Designing a nanobody against ClpS

The target is the bacterial ATP-dependent Clp protease adapter protein ClpS: MRKRSPFPNILPPRADAGGPATAPGVIETISEETKTNLAPPWHVIVRNDPINLMTYVTMVFQKVFGYTRQKAERHMMEVHKRGQSIVWTGGREPAEHYVRVLQQYHLLALMEQAEP

The starting nanobody, numbered sequentially along its chain, is: DVQLQASGGGSVQAGGSLRLSCVASQNVSSFLLLGWYRQVPGSQRERVALIAGDETSYAGSVEGRFTISRDNAKNSIYLQMNNLKPEDSAVYYCRALDDKSYWGQGTQVTVSS

Folding the sequences together gives this model.
Amino acid sequence: MRKRSPFPNILPPRADAGGPATAPGVIETISEETKTNLAPPWHVIVRNDPINLMTYVTMVFQKVFGYTRQKAERHMMEVHKRGQSIVWTGGREPAEHYVRVLQQYHLLALMEQAEP
Amino acid sequence: DVQLQASGGGSVQAGGSLRLSCVASQNVSSFLLLGWYRQVPGSQRERVALIAGDETSYAGSVEGRFTISRDNAKNSIYLQMNNLKPEDSAVYYCRALDDKSYWGQGTQVTVSS
């Protein structure tokens, strides 16, 4: 247990529950990723937009992240009830990709770096 | 490839009604989002009314006056526009979205004082 990652996305996306499986041939090794956690990760955040339908937002989260309906609905409810949700966390370049895709689906998406 | 054919626009006096229709070449029930948008020259296209599954949403400026509906048997969506105002004058576009966005050709609505 000496190797501890506070962030489930320091490995290929498929190691995070519901993350896309986009890293072919990459074998997950938590130990090898320890030194890559020196910088805080990036949060992908979706903010509430009153015109967007709850059903639509749920379907977008399932499509973009490969989330189960239950996980996608949990994030959608956080957006609706709390004004926003951290829907994904990980490296800068994947976070930038997800923000662009979510914006193409007309969601109010942004990213910010996590606090140390 | 999906084709959307919008119709039902026209000229009407303020306070009047129009019903817009949009016929899809494929089953409308297969799309994540269906909706109506409108545009006046020189402005961005704005959302008017959306439907996903059984849930609907409206822009604040049209809520209570406009109603979006879907008829799966006719592969169509509709926009019932009541109590029309001059500021509702625009080209209205229907949209269908799955992993791609498809747009109708537009239908002009003109509301006179």

All structures and binding outcomes here are computed predictions, not measurements.

Q: The starting nanobody has no reliable modelled pose, so no contacts can be assigned to its CDR2 residue Leu50. What does asparagine in place of Leu50 do?

A: Predicted binding is improved, and this variant becomes the current lead. A pose emerges in which Asn50 grazes target Leu53. So faint a contact explains little, though a small polar side chain may help CDR2 settle.

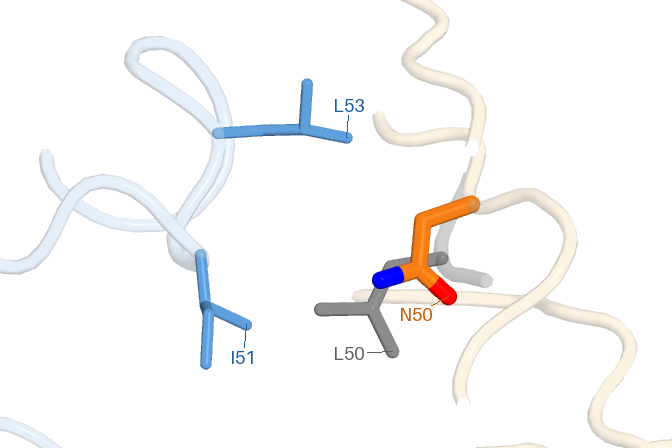
Asparagine in place of Leu50 near target Ile51 and Leu53, with the old side chain gray, the new one orange and target residues blue. Each close-up shows one of several predicted models, with close polar atoms joined by dashes; the discussion ignores those that don't recur across predictions.

Q: Ser101 in CDR3 makes no consistent contact with the target. How does aspartate in place of Ser101 fare?

A: It ranks higher, and the mutation is kept. Asp101 lightly touches target His106, a loop residue whose ring could offer the carboxylate a polar partner.

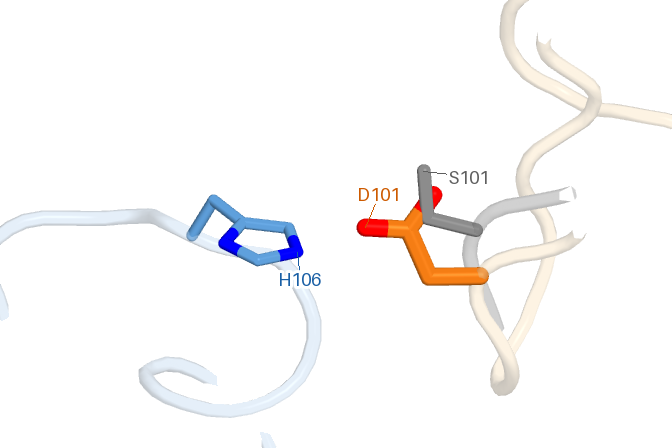
Aspartate in place of Ser101, with target His106.

Q: Asp98 in CDR3 brushes target Lys63 and Tyr105. What follows from lysine in place of Asp98?

A: The variant underperforms in silico and is dropped. Lys98 brushes the same pair, but packing is lost elsewhere: binder Glu55 on target Thr55, binder Leu97 on His106 and binder Asp99 on Tyr105. The cost may come from how this particular CDR3 seats itself.

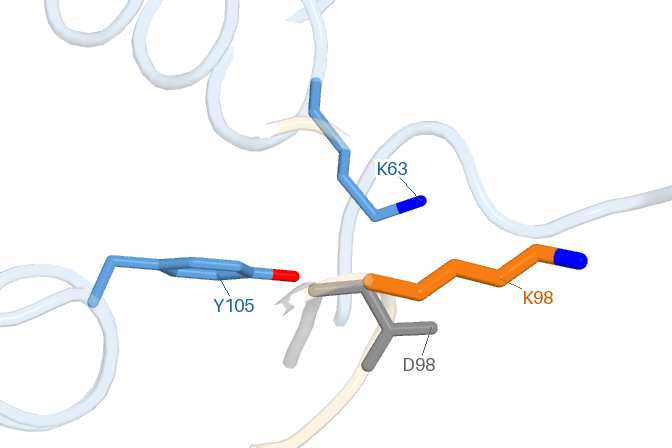
Lysine in place of Asp98, with target Lys63 and Tyr105.

Q: Leu32 in CDR1 rests against target Tyr56, Met59, Val60 and Tyr105, while binder Asp101 grazes His106. What about glycine in place of Leu32 together with tyrosine in place of Asp101?

A: Predicted binding is greatly reduced, and no dependable pose remains. Glycine presumably leaves a hydrophobic patch on the target's helices uncovered, but the two mutations cannot be judged separately.

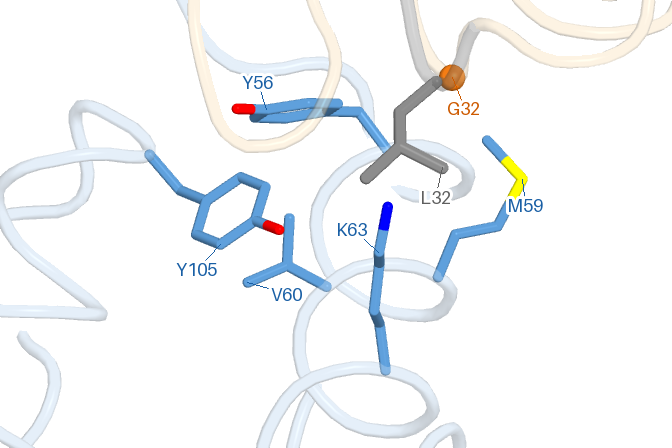
Glycine in place of Leu32, laid onto the earlier pose, with target Tyr56, Met59, Val60, Lys63 and Tyr105.

Q: Leu33, also in CDR1, packs against target Tyr56. How does valine in place of Leu33 compare?

A: It ranks far lower, and the model cannot place it with confidence. Valine is hydrophobic too, but shorter and branched nearer the backbone, so the fit against Tyr56 probably depends on shape.

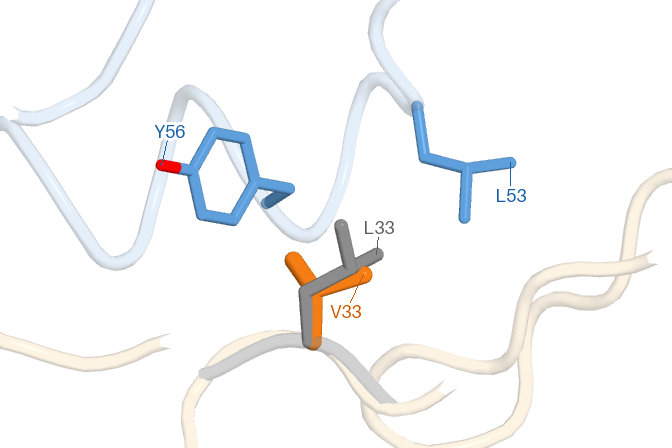
Valine in place of Leu33, laid onto the earlier pose, with target Leu53 and Tyr56.

Q: Gly53 in CDR2 skims target Thr55 and Met59, and binder Asp98 skims Lys63 and Tyr105. What happens with threonine in place of Gly53 and tyrosine in place of Asp98?

A: The variant is far less likely to bind, by the model, and has no settled pose. Threonine could strain the CDR2 turn or tyrosine could crowd CDR3, but the light original contacts do not say which, if either.

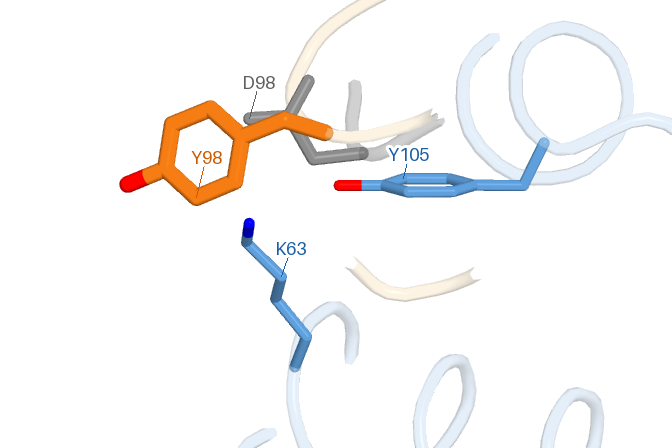
Tyrosine in place of Asp98, laid onto the earlier pose, with target Lys63 and Tyr105.

Q: Binder Leu32 covers target Tyr56, Met59, Val60 and Tyr105, and Leu97 in CDR3 lies against Tyr56 and His106. What comes of proline in place of Leu32 with asparagine in place of Leu97?

A: The pair underperforms badly in silico, leaving no credible pose. Proline constrains the backbone and asparagine puts a polar group against aromatic rings, so either could disrupt the packing.

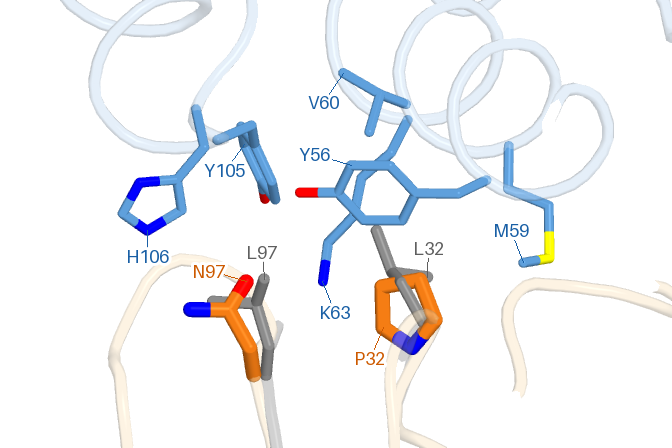
Proline in place of Leu32 and asparagine in place of Leu97, laid onto the earlier pose, with target Tyr56, Met59, Val60, Lys63, Tyr105 and His106.

Q: Binder Gly53 has only slight contact with target Thr55 and Met59. What is the effect of arginine in place of Gly53?

A: Predicted binding is essentially unchanged, so the current lead stays. Arg53 packs against both residues but brings its positive charge near target Arg69, and binder Asp99 stops packing on Tyr105. The gains and costs may cancel.

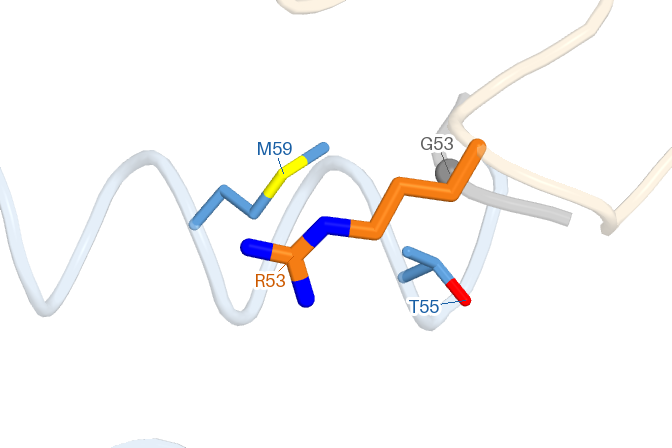
Arginine in place of Gly53, with target Thr55 and Met59.

Q: Ser57 in CDR2 just reaches target Leu53. How does arginine in place of Ser57 do?

A: It ranks about level and is not kept. Arg57 hydrogen-bonds to the backbone of target Pro50 and packs on Leu53, as binder Asn50 now does too. Holding a long, flexible side chain still may cost as much as these contacts return.

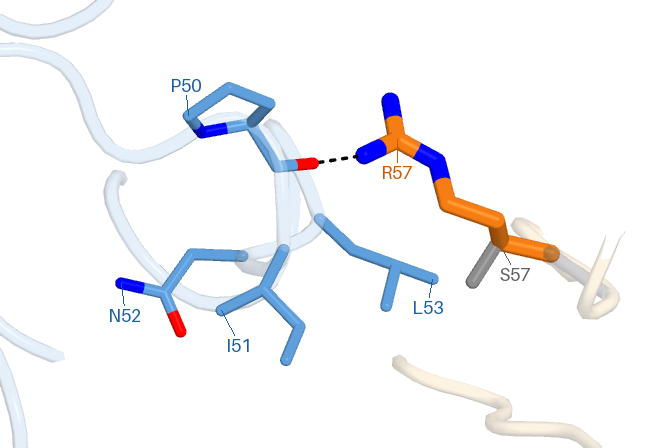
Arginine in place of Ser57, with the old binder laid onto the new pose, near target Pro50, Ile51, Asn52 and Leu53.

Q: Binder Leu97 sits against target Tyr56 and His106. What changes with isoleucine in place of Leu97?

A: The variant outperforms the current lead in silico and replaces it. Ile97 packs on target Tyr105, while binder Asp99 no longer does. Binder Leu32 gains contact with Lys63, and the backbone of binder Asp98 hydrogen-bonds to Tyr105. Moving the side chain's branch point seems to reseat CDR3 against that tyrosine.

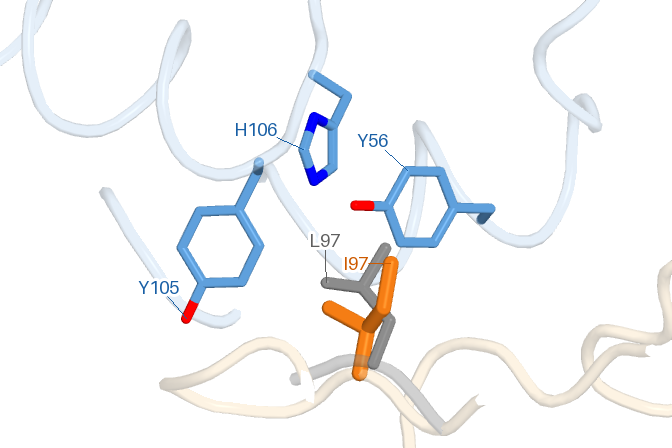
Isoleucine in place of Leu97, with target Tyr56, Tyr105 and His106.

Q: Binder Leu32 now contacts target Tyr56, Met59, Val60, Lys63 and Tyr105. What does phenylalanine in place of Leu32 bring?

A: Predicted binding is sharply reduced, and the pose becomes uncertain. The hollow among these residues appears to match leucine closely, and a broad, rigid ring may not fit.

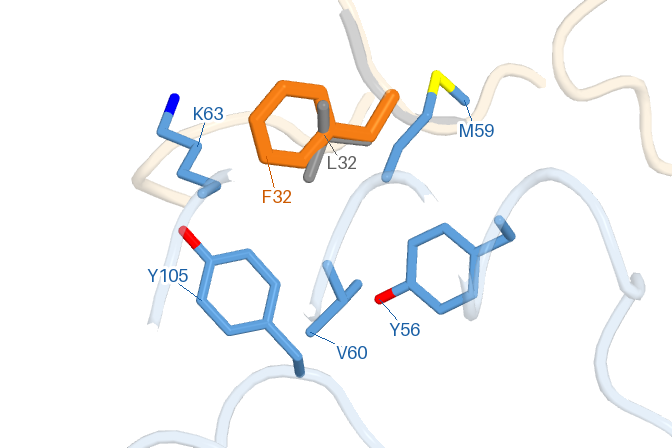
Phenylalanine in place of Leu32, laid onto the earlier pose, with target Tyr56, Met59, Val60, Lys63 and Tyr105.

Q: Ala52 in CDR2 nestles against target Leu53, Thr55 and Tyr56, and binder Gly53 skims Thr55 and Met59. What about threonine in place of Ala52 plus arginine in place of Gly53?

A: This variant ranks much lower, with no trustworthy pose. Arg53 was tolerated in an earlier lead, so suspicion falls on Thr52, which may be too bulky for the space alanine fills.

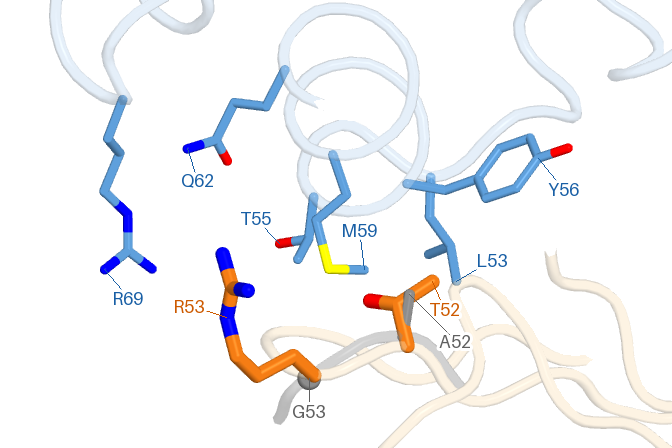
Threonine in place of Ala52 and arginine in place of Gly53, laid onto the earlier pose, with target Leu53, Thr55, Tyr56, Met59, Gln62 and Arg69.

Q: Binder Ile97 leans on target Tyr105. How does methionine in place of Ile97 perform?

A: By the model, it is much less likely to bind, and no firm pose is found. Leucine and isoleucine both support a pose here, which suggests that a compact, branched side chain suits the site better than a long, flexible one.

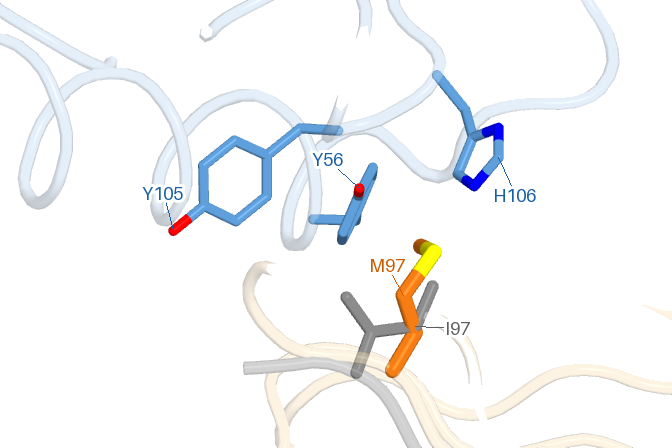
Methionine in place of Ile97, with target Tyr56, Tyr105 and His106.

Q: Binder Asn50 grazes target Leu53, and Asp99 in CDR3 grazes Lys63 and Tyr105. What results from histidine in place of Asn50 and glutamate in place of Asp99?

A: The variant ranks lower and is set aside. His50 brushes target Ile51 and Leu53, while Glu99 packs on Lys63 and forms a salt bridge with it. However, binder Ile97 shifts from Tyr105 to Tyr56, binder Leu32 loses Lys63, and the backbone hydrogen bond from binder Asp98 to Tyr105 disappears. The salt bridge apparently does not repay these losses, for which either mutation could be responsible.

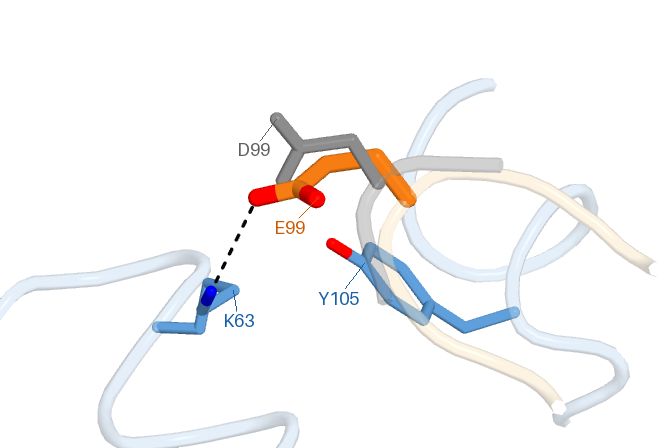
Glutamate in place of Asp99, with target Lys63 and Tyr105.

Q: In the current lead, binder Asp101 hydrogen-bonds to target His106. What happens with glycine in place of Asp101?

A: It underperforms severely in silico, and the model finds no convincing pose. Glycine cannot make that side-chain bond and may also loosen CDR3.

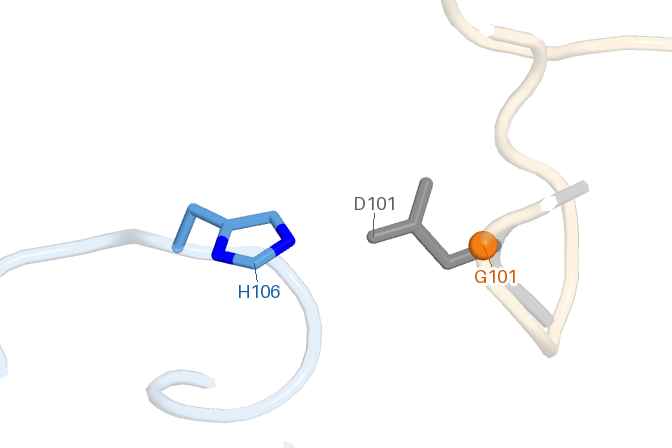
Glycine in place of Asp101, with target His106.

Q: Binder Gly53 still only skims target Thr55 and Met59. How does arginine in place of Gly53 fare on its own, now that the lead carries Ile97?

A: Predicted binding is about the same, and glycine stays. Arg53 packs on target Met59, but binder Leu32 loses Lys63 and binder Ile97 loses Tyr105, seemingly an even trade. This also points more firmly to Thr52 as the trouble in the earlier pair.

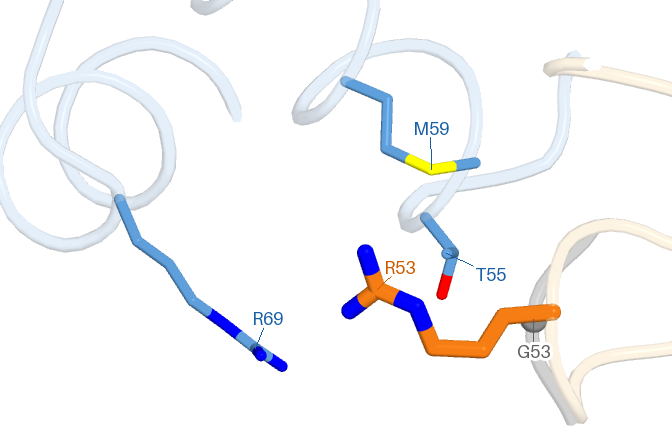
Arginine in place of Gly53, with target Thr55, Met59 and Arg69.

Q: Binder Ser57 now packs on target Leu53, and binder Asp101 bonds to His106. What follows from isoleucine in place of Ser57 with glutamine in place of Asp101?

A: The variant ranks far below the current lead and lacks a reliable pose. Glutamine is longer than aspartate and uncharged, so it may pair poorly with His106, though Ile57 could also be at fault.

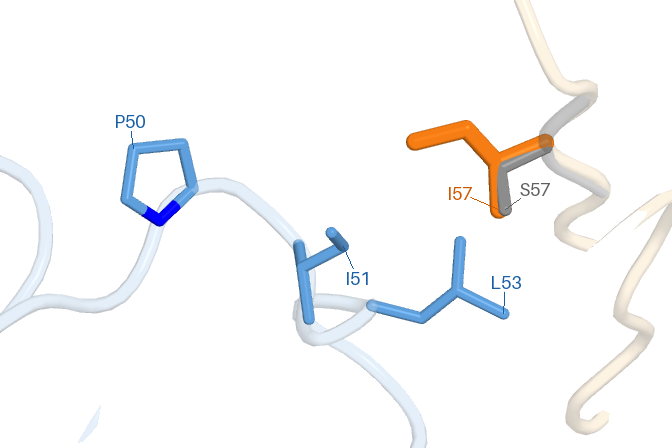
Isoleucine in place of Ser57, laid onto the earlier pose, with target Pro50, Ile51 and Leu53.

Q: Binder Leu33 rests on target Tyr56, and binder Ser57 on Leu53. What about phenylalanine in place of Leu33 and proline in place of Ser57?

A: Predicted binding is heavily reduced, with no clear pose. The ring may crowd Tyr56, or proline may distort the CDR2 backbone, and their effects cannot be separated.

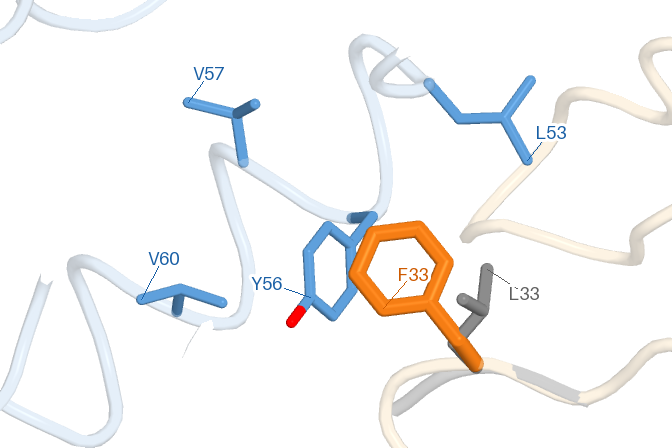
Phenylalanine in place of Leu33, laid onto the earlier pose, with target Leu53, Tyr56, Val57 and Val60.

Q: In CDR3, Arg95 hydrogen-bonds to target His106, and the backbone of Asp98 to Tyr105. What is the result of histidine in place of Arg95 together with lysine in place of Asp98?

A: The variant is more likely to bind, by the model, and becomes the current lead. His95 has no consistent target contact, and Lys98 keeps the backbone bond. Binder Ile97 adds packing on Tyr56, and binder Asp101 on His106, so CDR3 may sit more snugly. Lys98 alone ranked lower in an earlier lead, which suggests that its effect depends on its neighbours. Neither mutation can be credited alone.

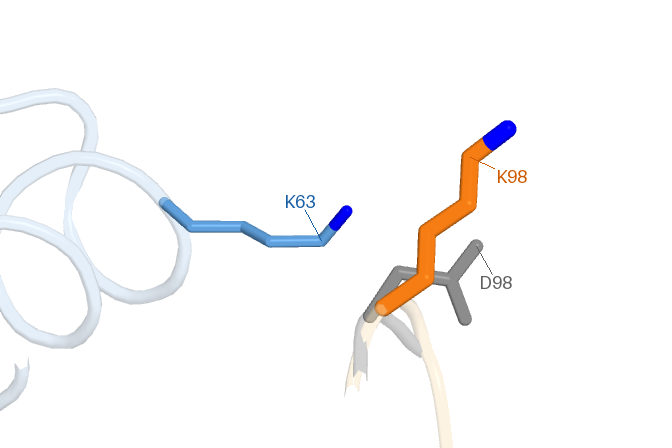
Lysine in place of Asp98, with target Lys63.

That variant is the best overall. It carries Asn50, His95, Ile97, Lys98 and Asp101, ranks far higher than the starting design and has a confidently predicted interface.

Its sequence is: DVQLQASGGGSVQAGGSLRLSCVASQNVSSFLLLGWYRQVPGSQRERVANIAGDETSYAGSVEGRFTISRDNAKNSIYLQMNNLKPEDSAVYYCHAIKDKDYWGQGTQVTVSS

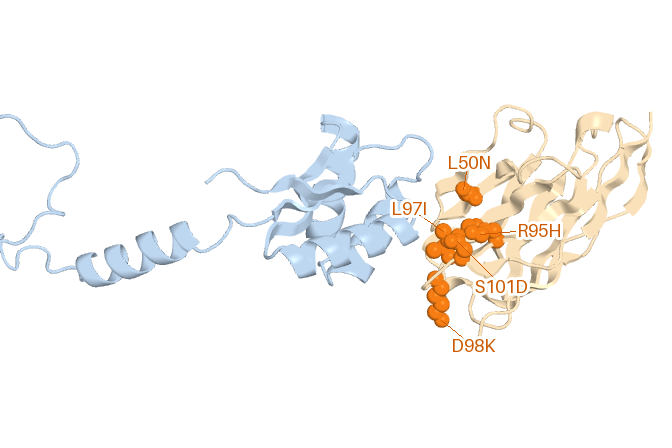
The whole final complex, with the target pale blue, the binder pale orange and side chains that differ from the start as orange spheres.

The predictions favor a binder that covers the target's helical patch of Tyr56, Met59, Val60 and Tyr105 with branched aliphatic side chains. Binder Leu32 spans the patch and reaches Lys63, Leu33 rests on Tyr56, and Ile97 meets both tyrosines. Shape appears to matter as much as hydrophobicity, since phenylalanine at 32, valine at 33 and methionine at 97 each cost the modelled pose.

Around that patch, the predictions favor binder Asp101 paired with target His106, and a backbone hydrogen bond from binder position 98 to Tyr105. In CDR2 they favor a small Ala52 against target Leu53, Thr55 and Tyr56, and asparagine over leucine at 50. Binder Glu55 hydrogen-bonds to target Thr55 and the backbones of Met54 and Thr55, while Ser57 packs on Leu53 and framework Arg47 on Ile51. Glu55 and Arg47 were never varied, so their importance is untested.

The model argues against reshaping the hydrophobic anchors, enlarging Ala52 or giving up Asp101. Extra contacts at the rim, such as those from arginine at binder position 53 or 57, bring no predicted gain, and a salt bridge to target Lys63 appears not to be worth disturbing the fit around Tyr105.